# Editing a helical minibinder against Cas2

Our target is the CRISPR-associated endonuclease Cas2 from Slackia: MGGALRCYLVCYDIADEKRLRKVHRIIKGYGIPWQYSFFFCRISRMDILQMKADLREAINGRDDQILVLDMGESLDDAVDSVDVLGRPLNKPDVDLVII

Our starting binder has 94 residues: SPEKEYFEEIAEELRELIERGDPDERKEEFRLFKALVKAVERQVKRHMKDEESAKEMIRILKVLFKIFEKAVEKGNKYEMIVLIEILFRIFREI

In silico complex, binder last:
């Protein structure tokens, strides 16, 4: 279990340029960024825990938001697990007004 | 843009259905999310120049669709909302 690789989709919204650069540096340590605001990786469960810890230290909990979706051992093995770092995704407190 | 307005209208209708939580509306929730996925696919095909990145995005969209299906079956409102948010972020970046 702890050594098996899992697919994660990471989507981030960082309000400050300096913090964004740090977030990019952290995620590059775990994989190759796909697009500027989102990142796909295949890493172990131990690695994702470390990445989350590193990201938590880098972001501002009030202004920034990172969504981490656990997609399973392969892209065909979808799982229903999601984690949100930073501002919560609760109605009506934290929302994307544009949705 | 008309594409953005279409996405936002479908997303808002879907969010309202999810908030109601009516099991009889699960087919409609599925249909609306599929419409959002198709809107993102059109954006990918229209705007992403790198063919390999576009193909990989399409694969990821198919996985997001499967995850939404499971979330609907379980009535997991939180996960459904997060998936809409993910689609919007992808749509916006393309």
């Amino acid at each position: 279990m702890g050594g098996a690789l899992r697919c994660y989709l990471v989507c981030y919204d960082i309000a400050d340029e300096k913090r964004l650069r740090k977030v990019h540096r952290i995620i590059k340590g775990y994989g190759i960024p796909w697009q500027y605001s989102f990142f796909f990786c295949r890493i172990s469960r131990m690695d994702i825990l470390q990445m989350k810890a590193d990201l938590r230290e880098a972001i501002n909990g009030r202004d920034d938001q990172i969504l981490v979706l656990d997609m399973g051992e392969s892209l065909d093995d979808a799982v229903d697990s999601v984690d949100v770092l930073g501002r919560p995704l609760n109605k009506p407190d934290v929302d994307l007004v544009i949705i | 843009s008309p594409e953005k307005e279409y996405f936002e209208e479908i997303a808002e209708e879907l969010r309202e259905l999810i908030e109601r939580g009516d099991p009889d509306e699960r087919k409609e929730e599925f249909r609306l999310f599929k419409a959002l996925v198709k809107a993102v696919e059109r954006q990918v095909k229209r705007h992403m120049k790198d063919e390999e990145s576009a193909k990989e995005m399409i694969r990821i969209l198919k996985v997001l669709f499967k995850i939404f299906e499971k979330a609907v079956e379980k009535g997991n409102k939180y996960e459904m909302i997060v998936l809409i948010e993910i689609l919007f972020r992808i749509f916006r970046e393309i």

The site is a stretch of target strands and neighbouring loops. Binder helices 3 and 4 lie across its hydrophobic residues, including C11, F38, F40, L67 and L69, with polar ones such as S37, Q65 and D80 alongside. Every structure and outcome here is computed, and none has been confirmed by experiment. Each round edits the working design, our best so far.

## E93D

In terms of binding, E93D presumably leaves us on par with the starting design. On helix 4, the shorter acid keeps the hydrogen bond to target S37 and the packing against F38, adding contacts with Y36 and the S37 backbone. These bring no clear benefit, so we keep E93.

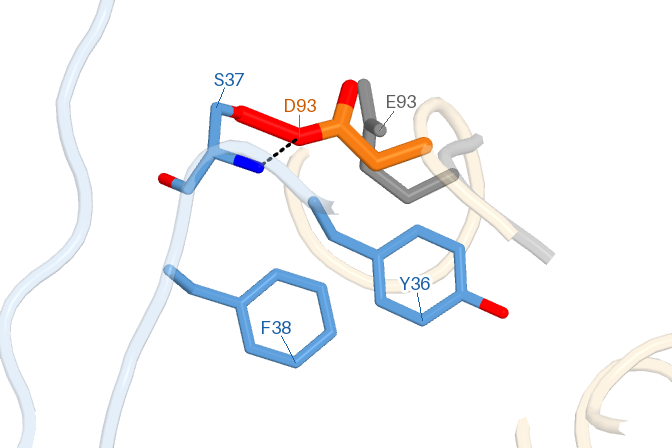
E93D beside target Y36, S37 and F38, with the old side chain gray, the new one orange and target residues blue. Each close-up shows one of several predicted models, with close polar atoms joined by dashes; only those that persist from model to model count as bonds in the text.

## R15D and E19L

Predicted affinity decreases after R15D and E19L, and no reliable pose emerges. Both sit on helix 1, where R15 lies near the like-charged target K91 and E19 has no lasting contact. Removing a repulsion sounds helpful, so the contacts don't explain this loss. We drop both edits.

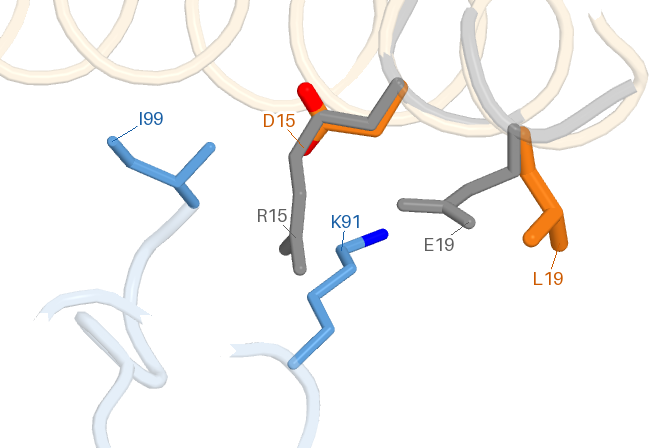
R15D and E19L laid onto the earlier pose, with target K91 and I99.

## E56F and V82F

With E56F and V82F, the binder is predicted to bind more strongly than the working design. The pose shifts. On helix 3, F56 keeps the contact with target W34 and adds F40. On helix 4, position 82 moves from target V82 and L89 onto L67, V68 and L69. Larger aromatic side chains plausibly cover these hydrophobic patches better, though we cannot divide the credit. Both carry forward.

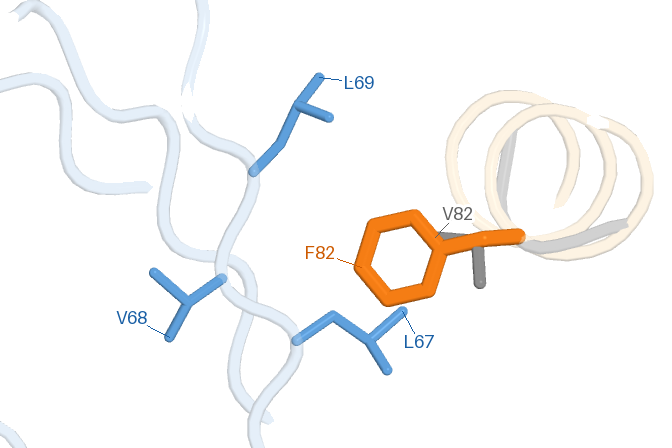
V82F with target L67, V68 and L69, the old binder laid onto the new pose.

## I67M and E85Y

I67M with E85Y presumably makes a binder comparable to the working design. In a shifted pose, helix 3 position 67 trades target M71 for L69. On helix 4, Y85 retains target L67 and hydrogen-bonds to Q65, while binder R89 loses its contacts with both. The gains and losses may cancel, and we keep neither edit.

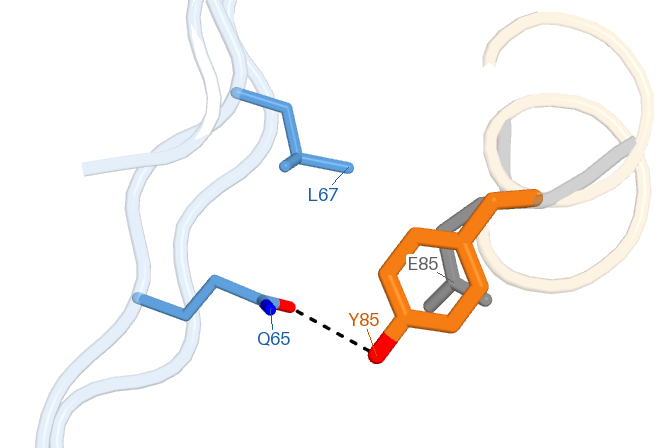
E85Y with target Q65 and L67, the old binder laid onto the new pose.

## R59E

Modelled affinity falls sharply after R59E, leaving no dependable pose. This helix 3 arginine has no stable contact in the working design, but it lies near the target loop carrying D76 and D77. Reversing its charge may repel those acids. R59 stays.

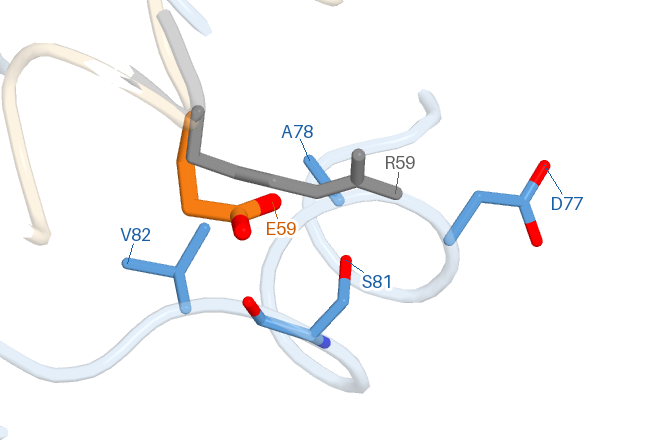
R59E laid onto the earlier pose, with target D77, A78, S81 and V82.

## E85H

The E85H binder is expected to bind far more weakly than the working design. E85 rests against target L67, whereas the histidine variant cannot be placed with confidence. Tyrosine was tolerated here alongside I67M, so bulk alone is an unconvincing explanation, and the cause remains unclear. We keep E85.

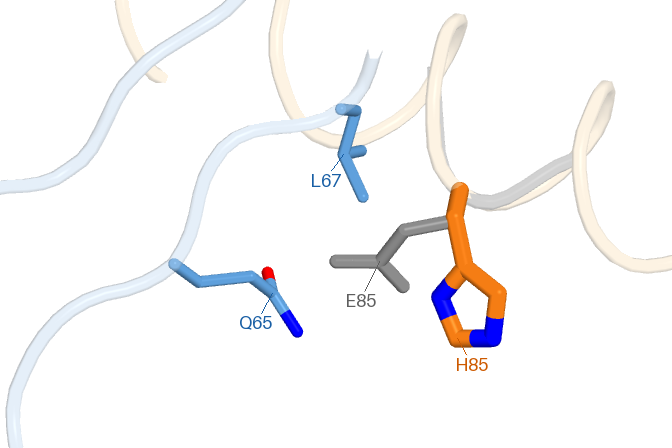
E85H laid onto the earlier pose, with target Q65 and L67.

## K70R, E79N and E93S

Together, K70R, E79N and E93S presumably make the binder superior to the working design. Positions 70 and 79 had no persistent contacts. Now R70, on helix 3, hydrogen-bonds to the backbone of target A78, and N79, on helix 4, to that of D80. S93 keeps its predecessor's hydrogen bonds to target S37.

New backbone bonds and less negative charge beside an acidic loop could both help, but no edit is isolated. All three carry forward.

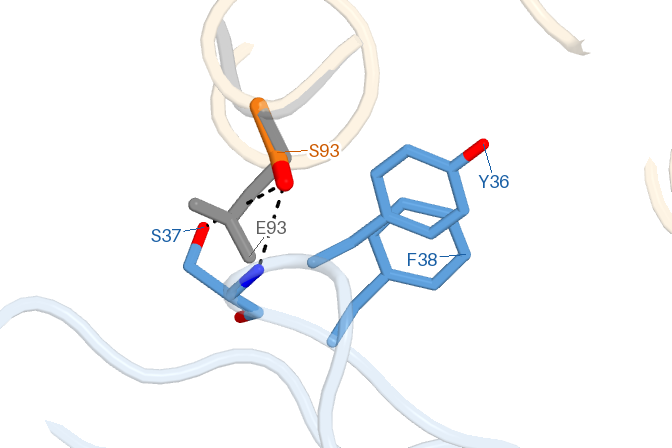
E93S with target Y36, S37 and F38, the old binder laid onto the new pose.

## I86M

Predicted affinity increases greatly following I86M. In the middle of helix 4, isoleucine touches target C11 and L67, and methionine extends that reach to L9 and L69. Its long, unbranched side chain probably fits this hydrophobic floor more fully. This time a single edit earns the credit, and M86 joins the working design.

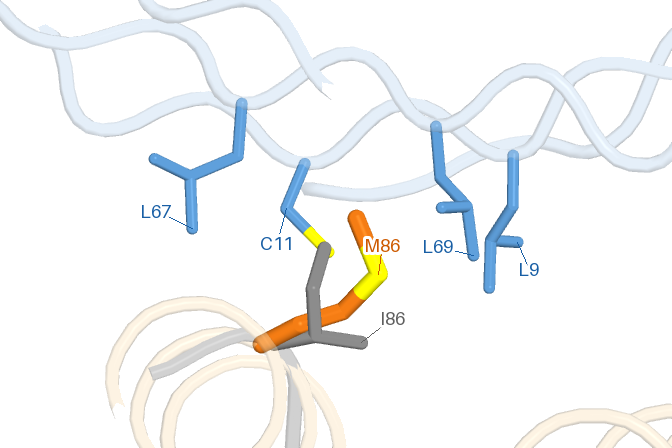
I86M with target L9, C11, L67 and L69.

## L64Q and R70Q

With L64Q and R70Q, the binder is predicted to bind much more weakly, and its placement becomes uncertain. On helix 3, L64 lies against target L9 and R70 bonds to the A78 backbone. A polar amide may suit the first site poorly, or be too short for the second. We discard both.

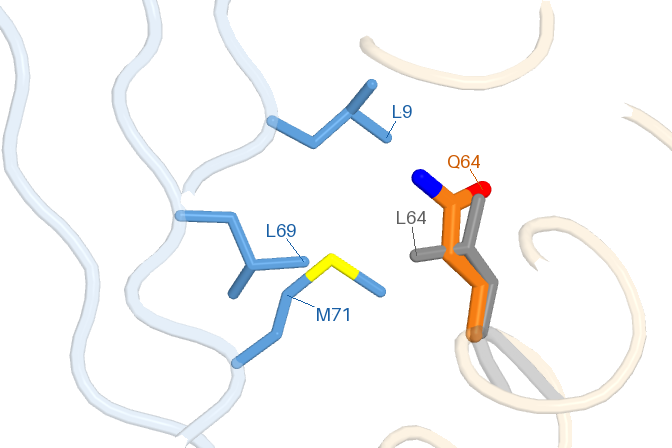
L64Q laid onto the earlier pose, with target L9, L69 and M71.

## L64I, I90F and S93N

For target binding, L64I, I90F and S93N presumably leave the binder inferior to the working design. I64 only grazes target L9 and L69. On helix 4, F90 adds target L9 to C11 and F38, while N93 gives up the S37 hydrogen bonds for one to the Y36 backbone. Binder R70 also loses its backbone bond. Larger residues may disturb the fit, but we cannot single one out, and none is kept.

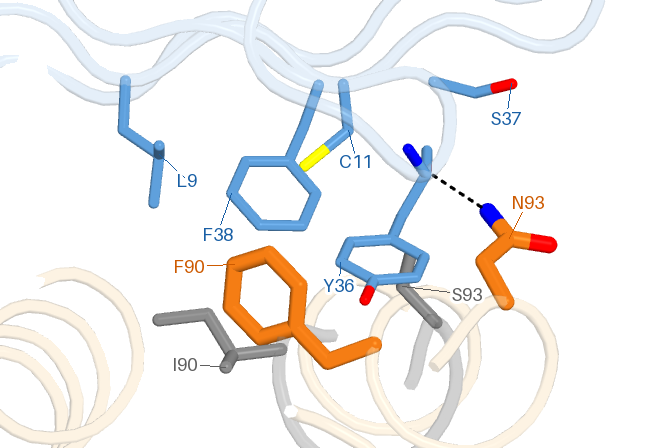
I90F and S93N with target L9, C11, Y36, S37 and F38.

## V63I and R89I

Computed affinity increases after V63I and R89I. On helix 3, I63 touches the same target residues as valine, M71 and L75. On helix 4, R89 had a salt bridge to target D13 and a hydrogen bond to Q65, but sat near the like-charged R87. I89 instead nestles against target C11, Y12, S37 and L67, and binder R92 takes over the salt bridge.

The pair may help by adding hydrophobic packing and easing repulsion while D13 stays paired. Both carry forward.

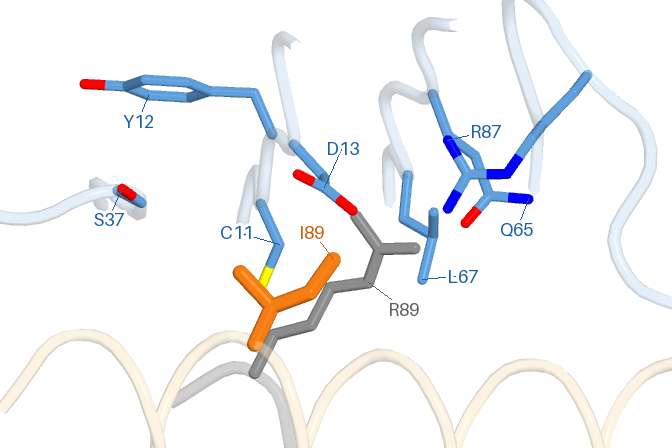
R89I with target C11, Y12, D13, S37, Q65, L67 and R87.

## I60L

The I60L binder is expected to bind far more weakly than the working design. From helix 3, isoleucine packs against target F40, M71 and L75, whereas leucine merely brushes L9, F38 and F40. Binder R59 and F82 lose contacts too. These side chains are isomers, so the position of the branch probably matters here. I60 stays.

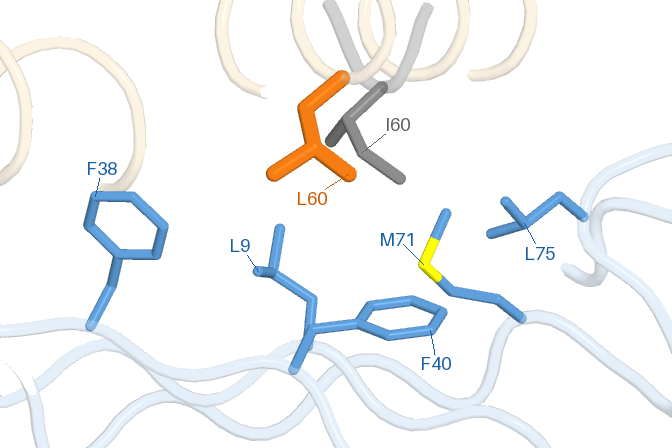
I60L with target L9, F38, F40, M71 and L75.

## L83W, I89G and I90Q

L83W, I89G and I90Q presumably make the binder far inferior, with no trustworthy pose. All lie on helix 4, where L83 skims target L69, and I89 and I90 cover C11 and its neighbours. Tryptophan could crowd the interface, glycine removes packing and can loosen a helix, and glutamine brings polarity beside target F38. Any could contribute, and we drop all three.

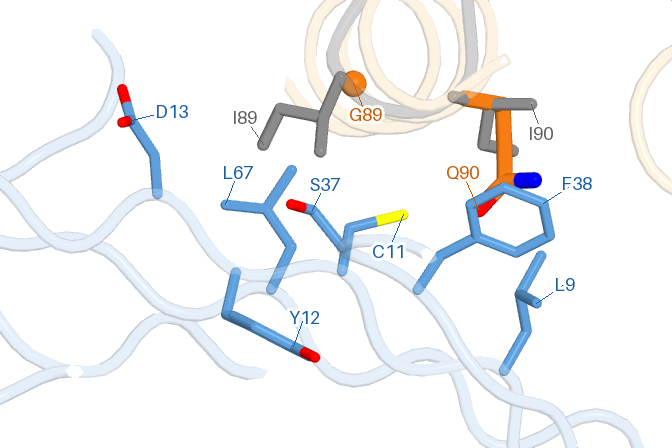
I89G and I90Q laid onto the earlier pose, with target L9, C11, Y12, D13, S37, F38 and L67.

## E29M and L64V

Predicted affinity is maintained following E29M and L64V. Position 29, on helix 2, holds no regular target contact either way. V64 makes only light contact with target L9 and L69, but binder I60, I67 and L83 pick up contacts there, perhaps compensating for the smaller side chain. The working design stands.

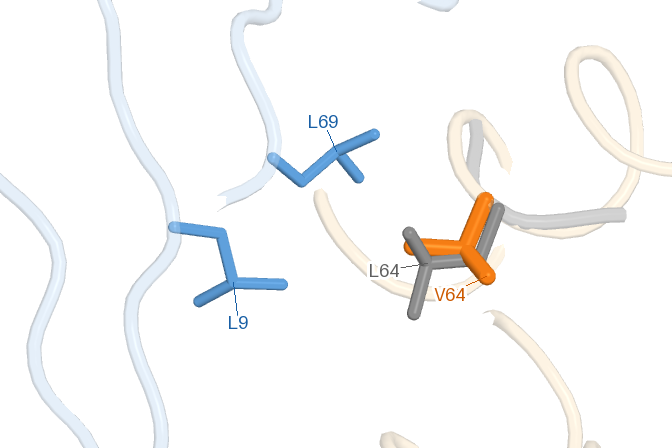
L64V with target L9 and L69.

## E19R

With E19R, the binder is modelled to bind about as strongly as the working design. Neither side chain at this helix 1 position engages the target consistently, which probably explains why reversing the charge matters so little. We keep E19.

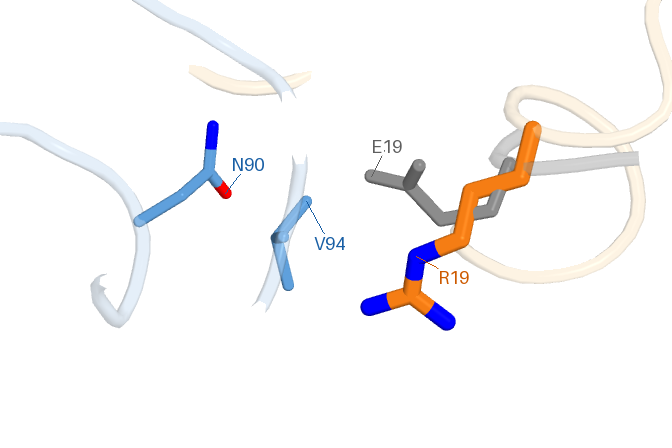
E19R with target N90 and V94.

## E19R and S53D

Combining E19R with S53D presumably leaves binding level with the working design. R19 now touches target P92, while position 53, on helix 3, stays out of regular contact before and after. One peripheral contact seems to count for little, and neither edit is adopted.

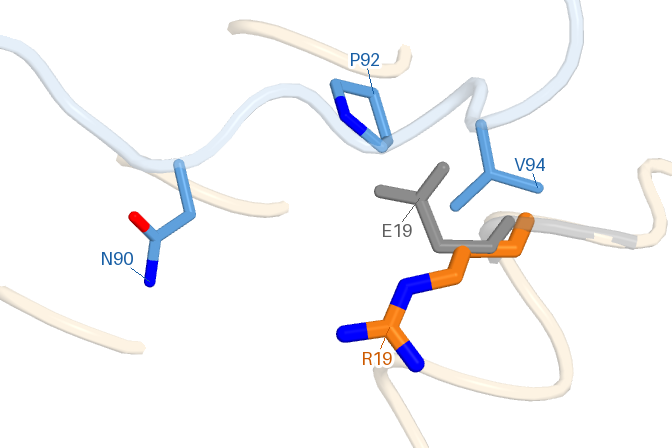
E19R with target N90, P92 and V94.

## K74I and F82Y

Expected affinity decreases after K74I and F82Y. On helix 3, I74 forfeits the salt bridge to target D80. Y82 gains a hydrogen bond to the target V68 backbone but loses packing on L69, V82 and V84. The pose shifts, and binder N79 loses its backbone bond. Either the missing charge or a hydroxyl in a hydrophobic patch could be responsible, so we drop both.

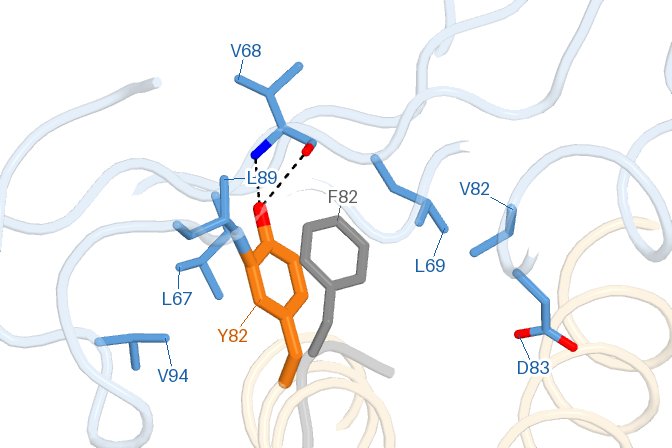
F82Y with target L67, V68, L69, V82, D83, L89 and V94.

## What this target wants

Our best design carries E56F, V63I, K70R, E79N, V82F, I86M, R89I and E93S, and is predicted to bind far better than the start: SPEKEYFEEIAEELRELIERGDPDERKEEFRLFKALVKAVERQVKRHMKDEESAKFMIRILKILFKIFERAVEKGNKYNMIFLIEMLFIIFRSI

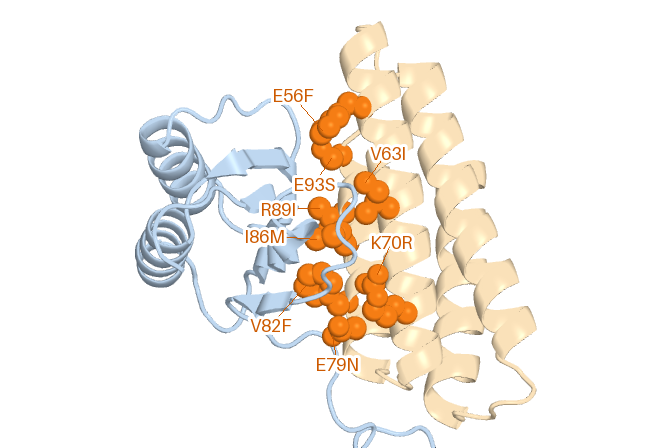
The final complex, with the target pale blue, the binder pale orange and side chains that differ from the start as orange spheres.

The predictions favor a well-fitted hydrophobic centre. On binder helix 4, that means phenylalanine at 82, methionine at 86 and isoleucines at 89 and 90, covering the target strands around L9, C11, F38 and L67 to L69. On helix 3, F56, I60 and I63 cover target F40, M71 and L75, with a nonpolar residue at 64 beside L9. The clearest evidence for shape comes from single edits: methionine over isoleucine at 86, and isoleucine over leucine at 60.

Around that centre, the predictions favor complementary polar partners. Binder R59, K74 and R92 pair with target D76, D80 and D13, while binder R70, N79 and S93 hydrogen-bond to the target backbone at A78, D80 and S37.

They disfavor glutamate at binder position 59 and histidine at 85. With less certainty, because those edits came in groups, they also disfavor glycine or polar groups in the hydrophobic centre, and giving up the positive charges that face the target's acidic loop.